The target is a sugar-binding domain-containing protein from Anaerobutyricum hallii.

Target sequence: MPDCSLWIGNLSRNTILYRSGSLKEEDFIELEEKGAVGDVCTCFFDARGEAVSSSFAKRRISITLEELKKIPCKIGVASGLEKKEALHAALLGEYINILYADEELGKELIAI

Starting minibinder sequence: QKIKSFYIAKEEDGTIIFRRVKAYSIEEAAEIAKKNNYKYGLHIDKKGNYPYFAIIDGNIEIKEKEQ

The two are predicted to dock like this:
Amino acid sequence: MPDCSLWIGNLSRNTILYRSGSLKEEDFIELEEKGAVGDVCTCFFDARGEAVSSSFAKRRISITLEELKKIPCKIGVASGLEKKEALHAALLGEYINILYADEELGKELIAI
Amino acid sequence: QKIKSFYIAKEEDGTIIFRRVKAYSIEEAAEIAKKNNYKYGLHIDKKGNYPYFAIIDGNIEIKEKEQ
Repeated sequence: MPDCSLWIGNLSRNTILYRSGSLKEEDFIELEEKGAVGDVCTCFFDARGEAVSSSFAKRRISITLEELKKIPCKIGVASGLEKKEALHAALLGEYINILYADEELGKELIAI
Repeated sequence: QKIKSFYIAKEEDGTIIFRRVKAYSIEEAAEIAKKNNYKYGLHIDKKGNYPYFAIIDGNIEIKEKEQ
């Protein structure tokens, strides 16, 4: 069974996505105003795990969250406490089946 | 009777591994965790991670967070 390993990102100006210039300041503001907290495969979602539409998504040739959900085995990887909210939302949205989190981040998720 | 998603978790070499399981109750999810040597689990929803569990010395301890 093919596995799909996915990076889980948070909405931050410190991310590679922002610092590389792929996510522009105007896109960041739009996503922030719409309540986005994180992404999987550059597909953003809010704190309830629901997809957030954006001008950024319309400019990219990328998988949708609906299409992502059709992949049966999705392995997420995340580290750093700054990802707690994004990761919780990703679990709530059921975008991943298996998550590998560093110890500190993972313990914070369990303690909730 | 509605099937729900739970996450069971274990510690392994400085990592916490979570796995989604489908079950009808937190008790069923905890039995799955115990059978597969996972030590923790939780139901994640928009109101918080309630209920959750830990397996301590082979015993399932289920906790509900009430305000």

All structures and binding effects described here come from computation rather than measurement.

Problem 1. Binder F18 pairs its backbone with target L99 and rests against L99, G106, L109 and I110. Binder L42 grazes target L109. What follows from the replacements F18->E and L42->K?

Solution. Predicted binding is greatly reduced, and no reliable complex emerges. Charges probably suit this nonpolar patch poorly. The starting sequence remains the working design.

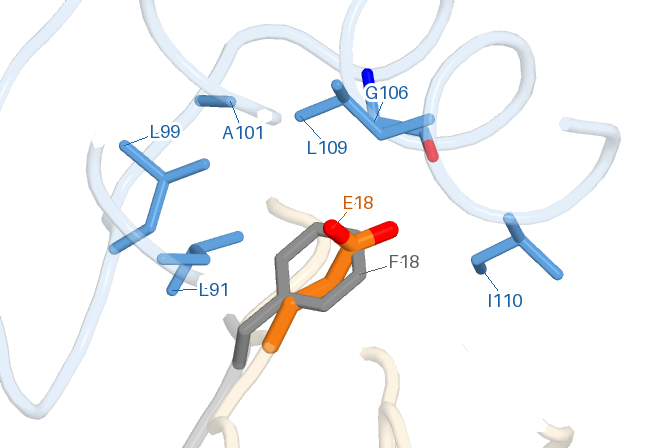
F18->E near target L99, G106, L109 and I110, with the old side chain gray, the new one orange and target residues blue. Each close-up shows one of several predicted models, with close polar atoms joined by dashes; a bond that most other predictions lack is treated as absent in the text.

Problem 2. Binder G14 and I16 form backbone hydrogen bonds with target E103 and A101, respectively. I16 also lies against target E103 and G106, while binder L42 skims target L109. How do G14->L, I16->G and L42->M fare?

Solution. They rank far worse, with no dependable placement. Glycine may loosen the strand and remove packing, while leucine may strain the loop.

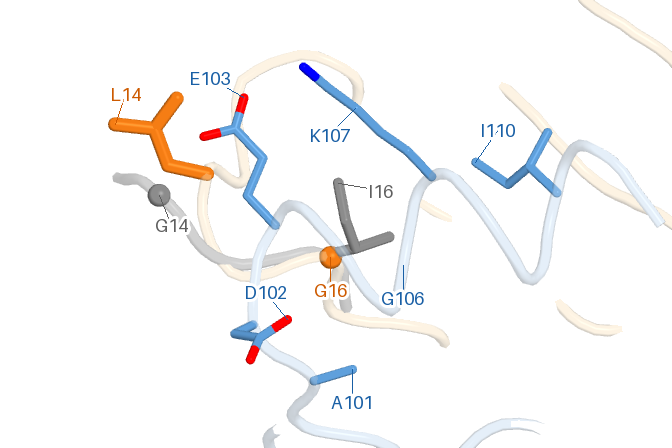
I16->G and G14->L near target A101, E103 and G106.

Problem 3. Binder I17 contacts target Y100, binder F18 covers the nonpolar patch, and binder K65 hydrogen-bonds to the backbone of target A111 and I112. What do I17->Y, F18->Q and K65->I do?

Solution. They are expected to hurt badly, leaving the binder's position uncertain. Polar glutamine on the patch is one plausible cause.

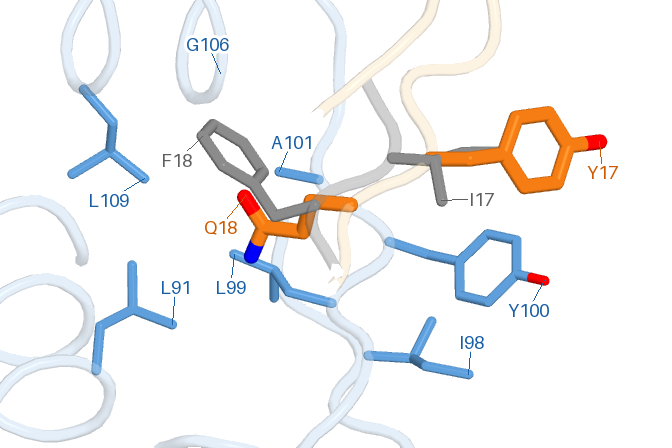
F18->Q and I17->Y, overlaid on the earlier design's pose, near target L99, Y100 and L109.

Problem 4. Binder Y7 touches target L91 and hydrogen-bonds to its backbone, while binder I17 and F18 meet target Y100 and the patch. What about Y7->V, I17->S and F18->L?

Solution. This step ranks far worse and yields no convincing complex. All three side chains shrink, probably sacrificing too much packing.

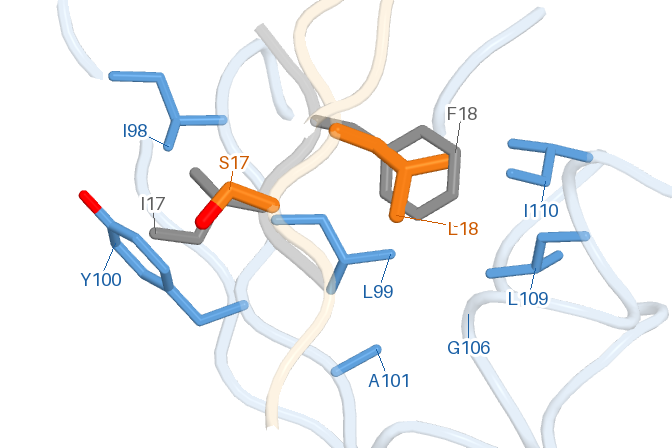
F18->L and I17->S beside target L99, Y100 and I110.

Problem 5. Binder R19 brushes target N97 and I98, with binder Y7 on target L91 and binder F18 on the patch. Do Y7->D, F18->W and R19->N help or hurt?

Solution. Predicted binding falls sharply, with no trustworthy structure to explain it. Aspartate may be poorly tolerated beside target L91.

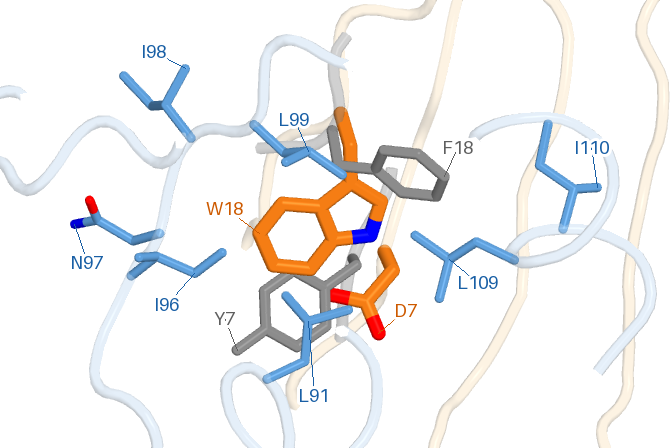
F18->W and Y7->D near target L91, I96 and L99.

Problem 6. Binder I16 lies against target E103 and G106. Binder R20 contacts target E94 and N97 and hydrogen-bonds to the backbone of E94, I96 and N97. What comes of I16->M and R20->Q?

Solution. Predicted binding is improved, and both replacements enter the working design. Backbone pairing persists at both positions. M16 lies on target G106, K107 and I110, Q20 hydrogen-bonds to target E94 and N97, and binder Y7 gains a bond to target I96's backbone. Flexible methionine may fit the helix better, and glutamine may suit the polar loop, but their effects cannot be separated.

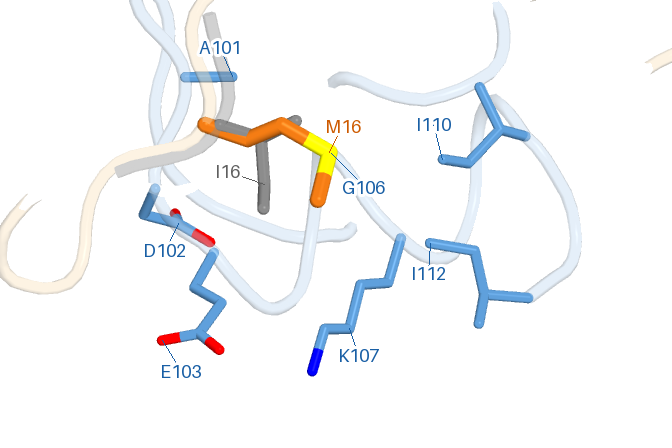
I16->M beside target E103, G106, K107 and I110.

Problem 7. Binder E11 forms a salt bridge with target K107 but sits near the similarly charged E103. Binder F18 covers the patch. How do E11->S and F18->Q rank?

Solution. Far worse. S11 loses the bridge, and Q18 retains only its contacts with target L99. Binder P51 gains contacts with target I110 and I112, apparently too little compensation.

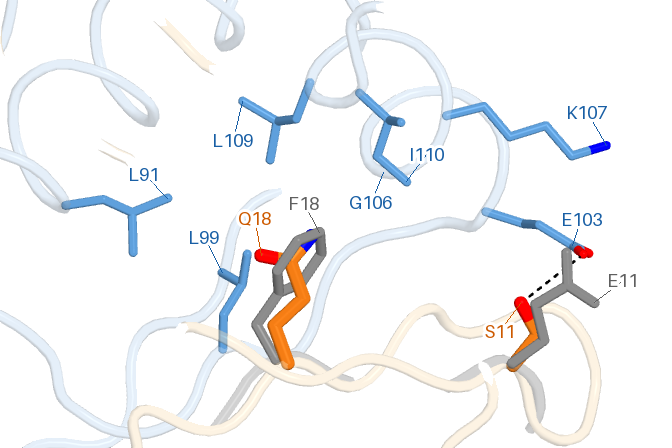
F18->Q and E11->S near target L99, E103, K107 and I110.

Problem 8. Binder Y50 rests on target H88, while binder L42 and Y52 lightly touch the region around target I110. What happens with L42->I, Y50->I and Y52->S?

Solution. Predicted binding is essentially unchanged, so none is kept. I42 settles against target I110, and I50 meets target I112 instead of H88. Gains and losses may cancel.

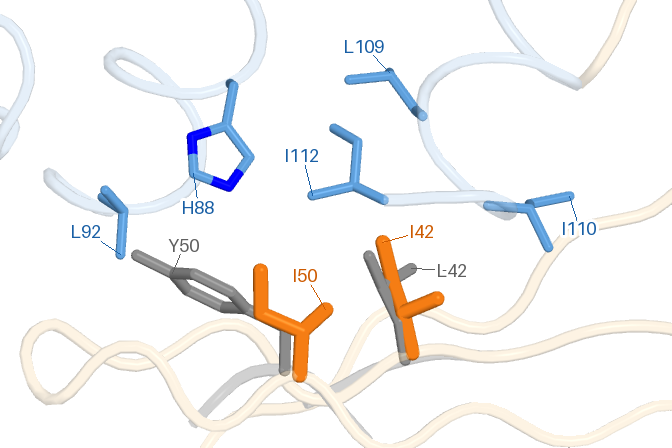
Y50->I and L42->I near target H88, I110 and I112.

Problem 9. Binder Y7 hydrogen-bonds to the backbone of target L91 and I96. Binder F18 occupies the patch, and binder Y52 grazes target I110 and A111. What do Y7->F, F18->K and Y52->Q do?

Solution. They are expected to hurt greatly, and the binder cannot be placed reliably. Losing tyrosine's hydroxyl and putting charge on the patch could both contribute.

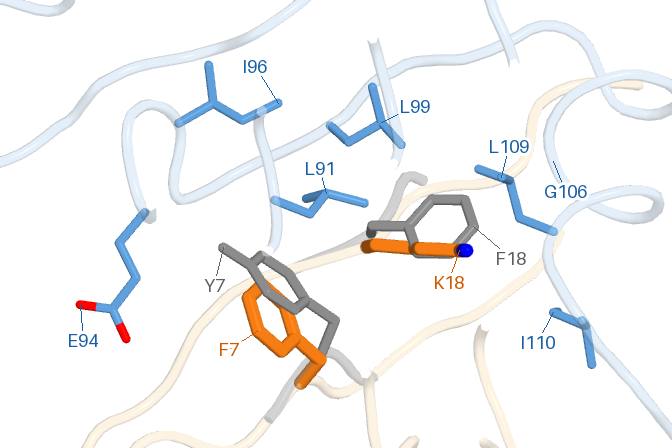
F18->K and Y7->F near target L91, I96 and L99.

Problem 10. Binder T15, F18 and Y50 contact target Y100, the patch and H88, respectively. How do T15->I, F18->W and Y50->F fare?

Solution. They rank worse. W18 and F50 keep their predecessors' partners, but I15 only brushes target Y100 and its neighbours. That looser contact or tryptophan's bulk may be responsible.

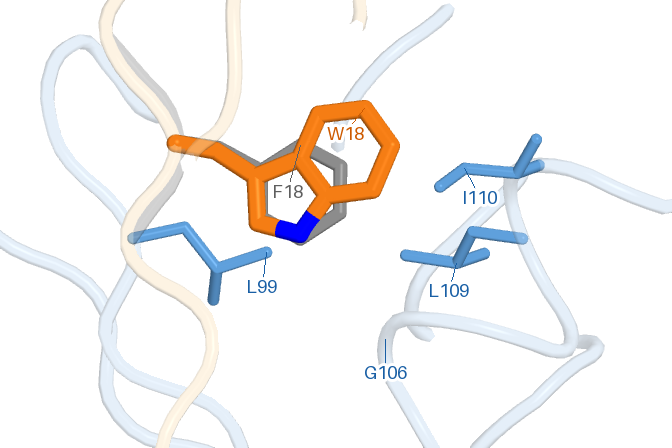
F18->W against target L99, G106, L109 and I110.

Problem 11. Binder I44 sits against target L91 and L92, and binder Y52 skims target I110 and A111. What follows from I44->L and Y52->S?

Solution. The ranking is about level, and the working design stands. L44 touches target H88, L91 and L92, while S52 has no lasting contact. Leucine seems an adequate substitute, and the tyrosine looks dispensable.

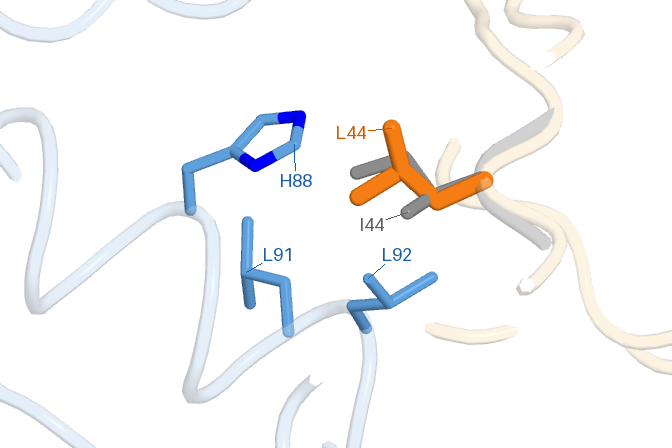
I44->L beside target H88, L91 and L92.

Problem 12. Binder L42 grazes target L109 and I110, binder D45 brushes target L92, and binder Y50 rests on target H88. What about L42->I, D45->R and Y50->I?

Solution. This step ranks better, and all three join the working design. I42 lies against target I110, R45 still only brushes target L92, and I50 has no stable partner. Comparison with step 8 hints that arginine helps, but that variant also carried Y52->S, and the contacts do not explain the difference.

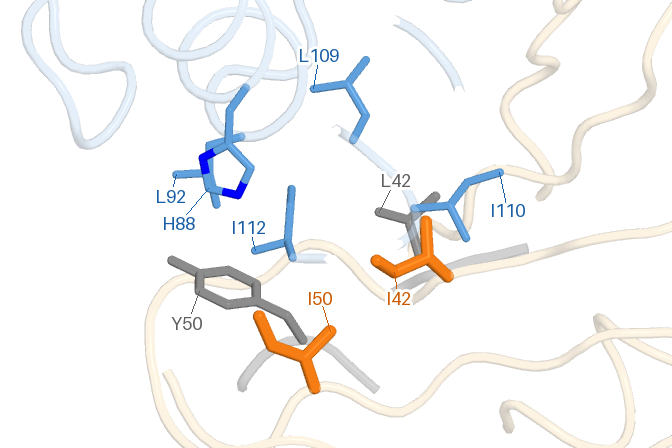
L42->I and Y50->I near target H88, L109 and I110.

Problem 13. Binder Y7 touches and hydrogen-bonds to target L91, and binder E11 pairs with target K107. Do Y7->I and E11->W help or hurt?

Solution. Predicted binding is greatly reduced. I7 scarcely reaches target L91, and W11 leans on target E103. The lost hydrogen bond and salt bridge probably outweigh any relief from charge repulsion.

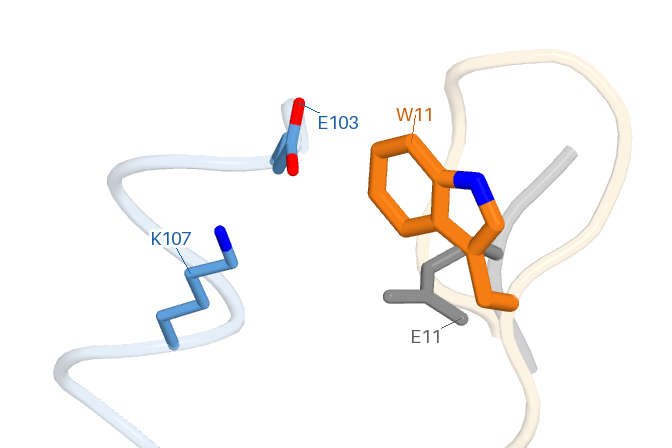
E11->W beside target E103 and K107.

Problem 14. Binder E11 bridges to target K107, and binder I42 contacts target I110. What comes of E11->D and I42->P?

Solution. The pair ranks far worse. The shorter D11 loses the bridge yet stays near target E103's negative charge. P42 makes no lasting contact, and binder I44 loses its packing against target H88, L91 and L92, perhaps because proline distorts the preceding strand.

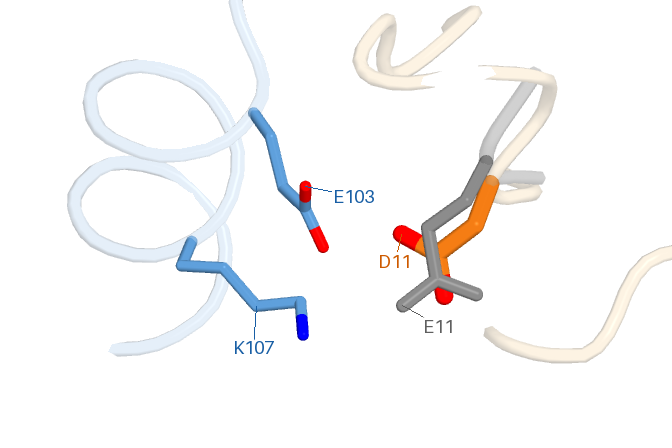
E11->D beside target E103 and K107.

Problem 15. Binder M16 lies along target G106, K107 and I110, next to binder F18 on the patch. How do M16->Y and F18->R fare?

Solution. They are expected to hurt severely, and no credible complex results. Arginine brings charge to a nonpolar surface, and tyrosine may crowd the helix.

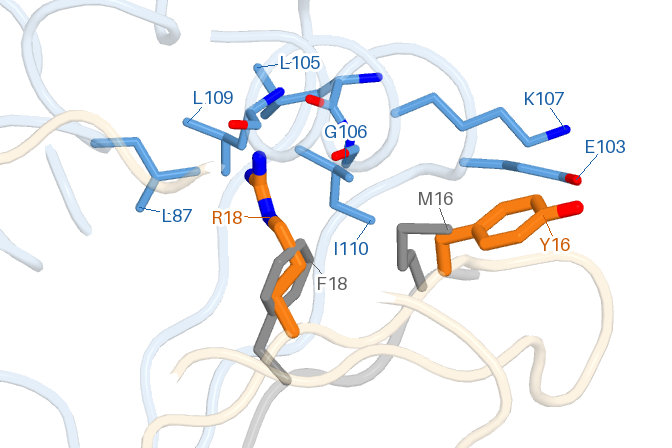
M16->Y and F18->R, overlaid on the earlier design's pose, near target G106, K107, L109 and I110.

Problem 16. Binder R45 grazes target L92, while binder I50 and Y52 lack steady partners. What do R45->D, I50->K and Y52->S do?

Solution. Predicted binding is reduced. The new residues only skim target L92, H88 and I110, respectively. Binder S5 loses its hydrogen bond to target E94, and binder K65 its packing against target A111, so the cost may be indirect.

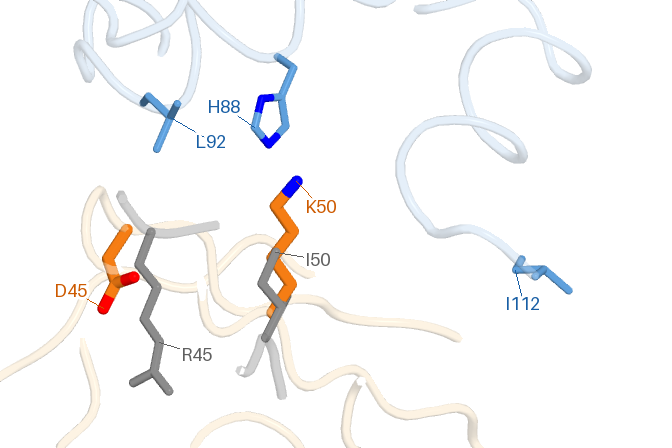
I50->K and R45->D near target H88, L92 and I112.

The best design comes from step 12 and ranks far better than the start. It carries I16->M, R20->Q, L42->I, D45->R and Y50->I.

Final sequence: QKIKSFYIAKEEDGTMIFRQVKAYSIEEAAEIAKKNNYKYGIHIRKKGNIPYFAIIDGNIEIKEKEQ

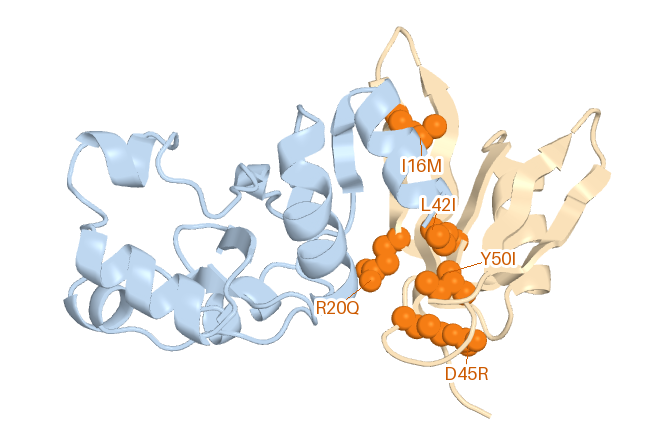
The final complex, with the target pale blue, the binder pale orange and side chains that differ from the start as orange spheres.

The predictions favor a binder whose backbone at positions 14, 16, 18 and 20 pairs with target E103, A101, L99 and N97. Along this stretch they favor phenylalanine at 18 for the nonpolar patch, and flexible, nonpolar methionine at 16 together with hydrogen-bonding glutamine at 20.

Around that core, the favored binder has tyrosine at 7 for target L91, glutamate at 11 to reach target K107, and aliphatic side chains at 42 and 44 for target I110 and the L91 region. Binder positions 45, 50 and 52 make little direct contact in the best design.

The predictions argue against polar or charged residues at binder position 18, glycine or proline in the contacting strands, and giving up the bonds made by binder Y7 and E11. Because every step combines replacements, these preferences for individual positions remain inferences.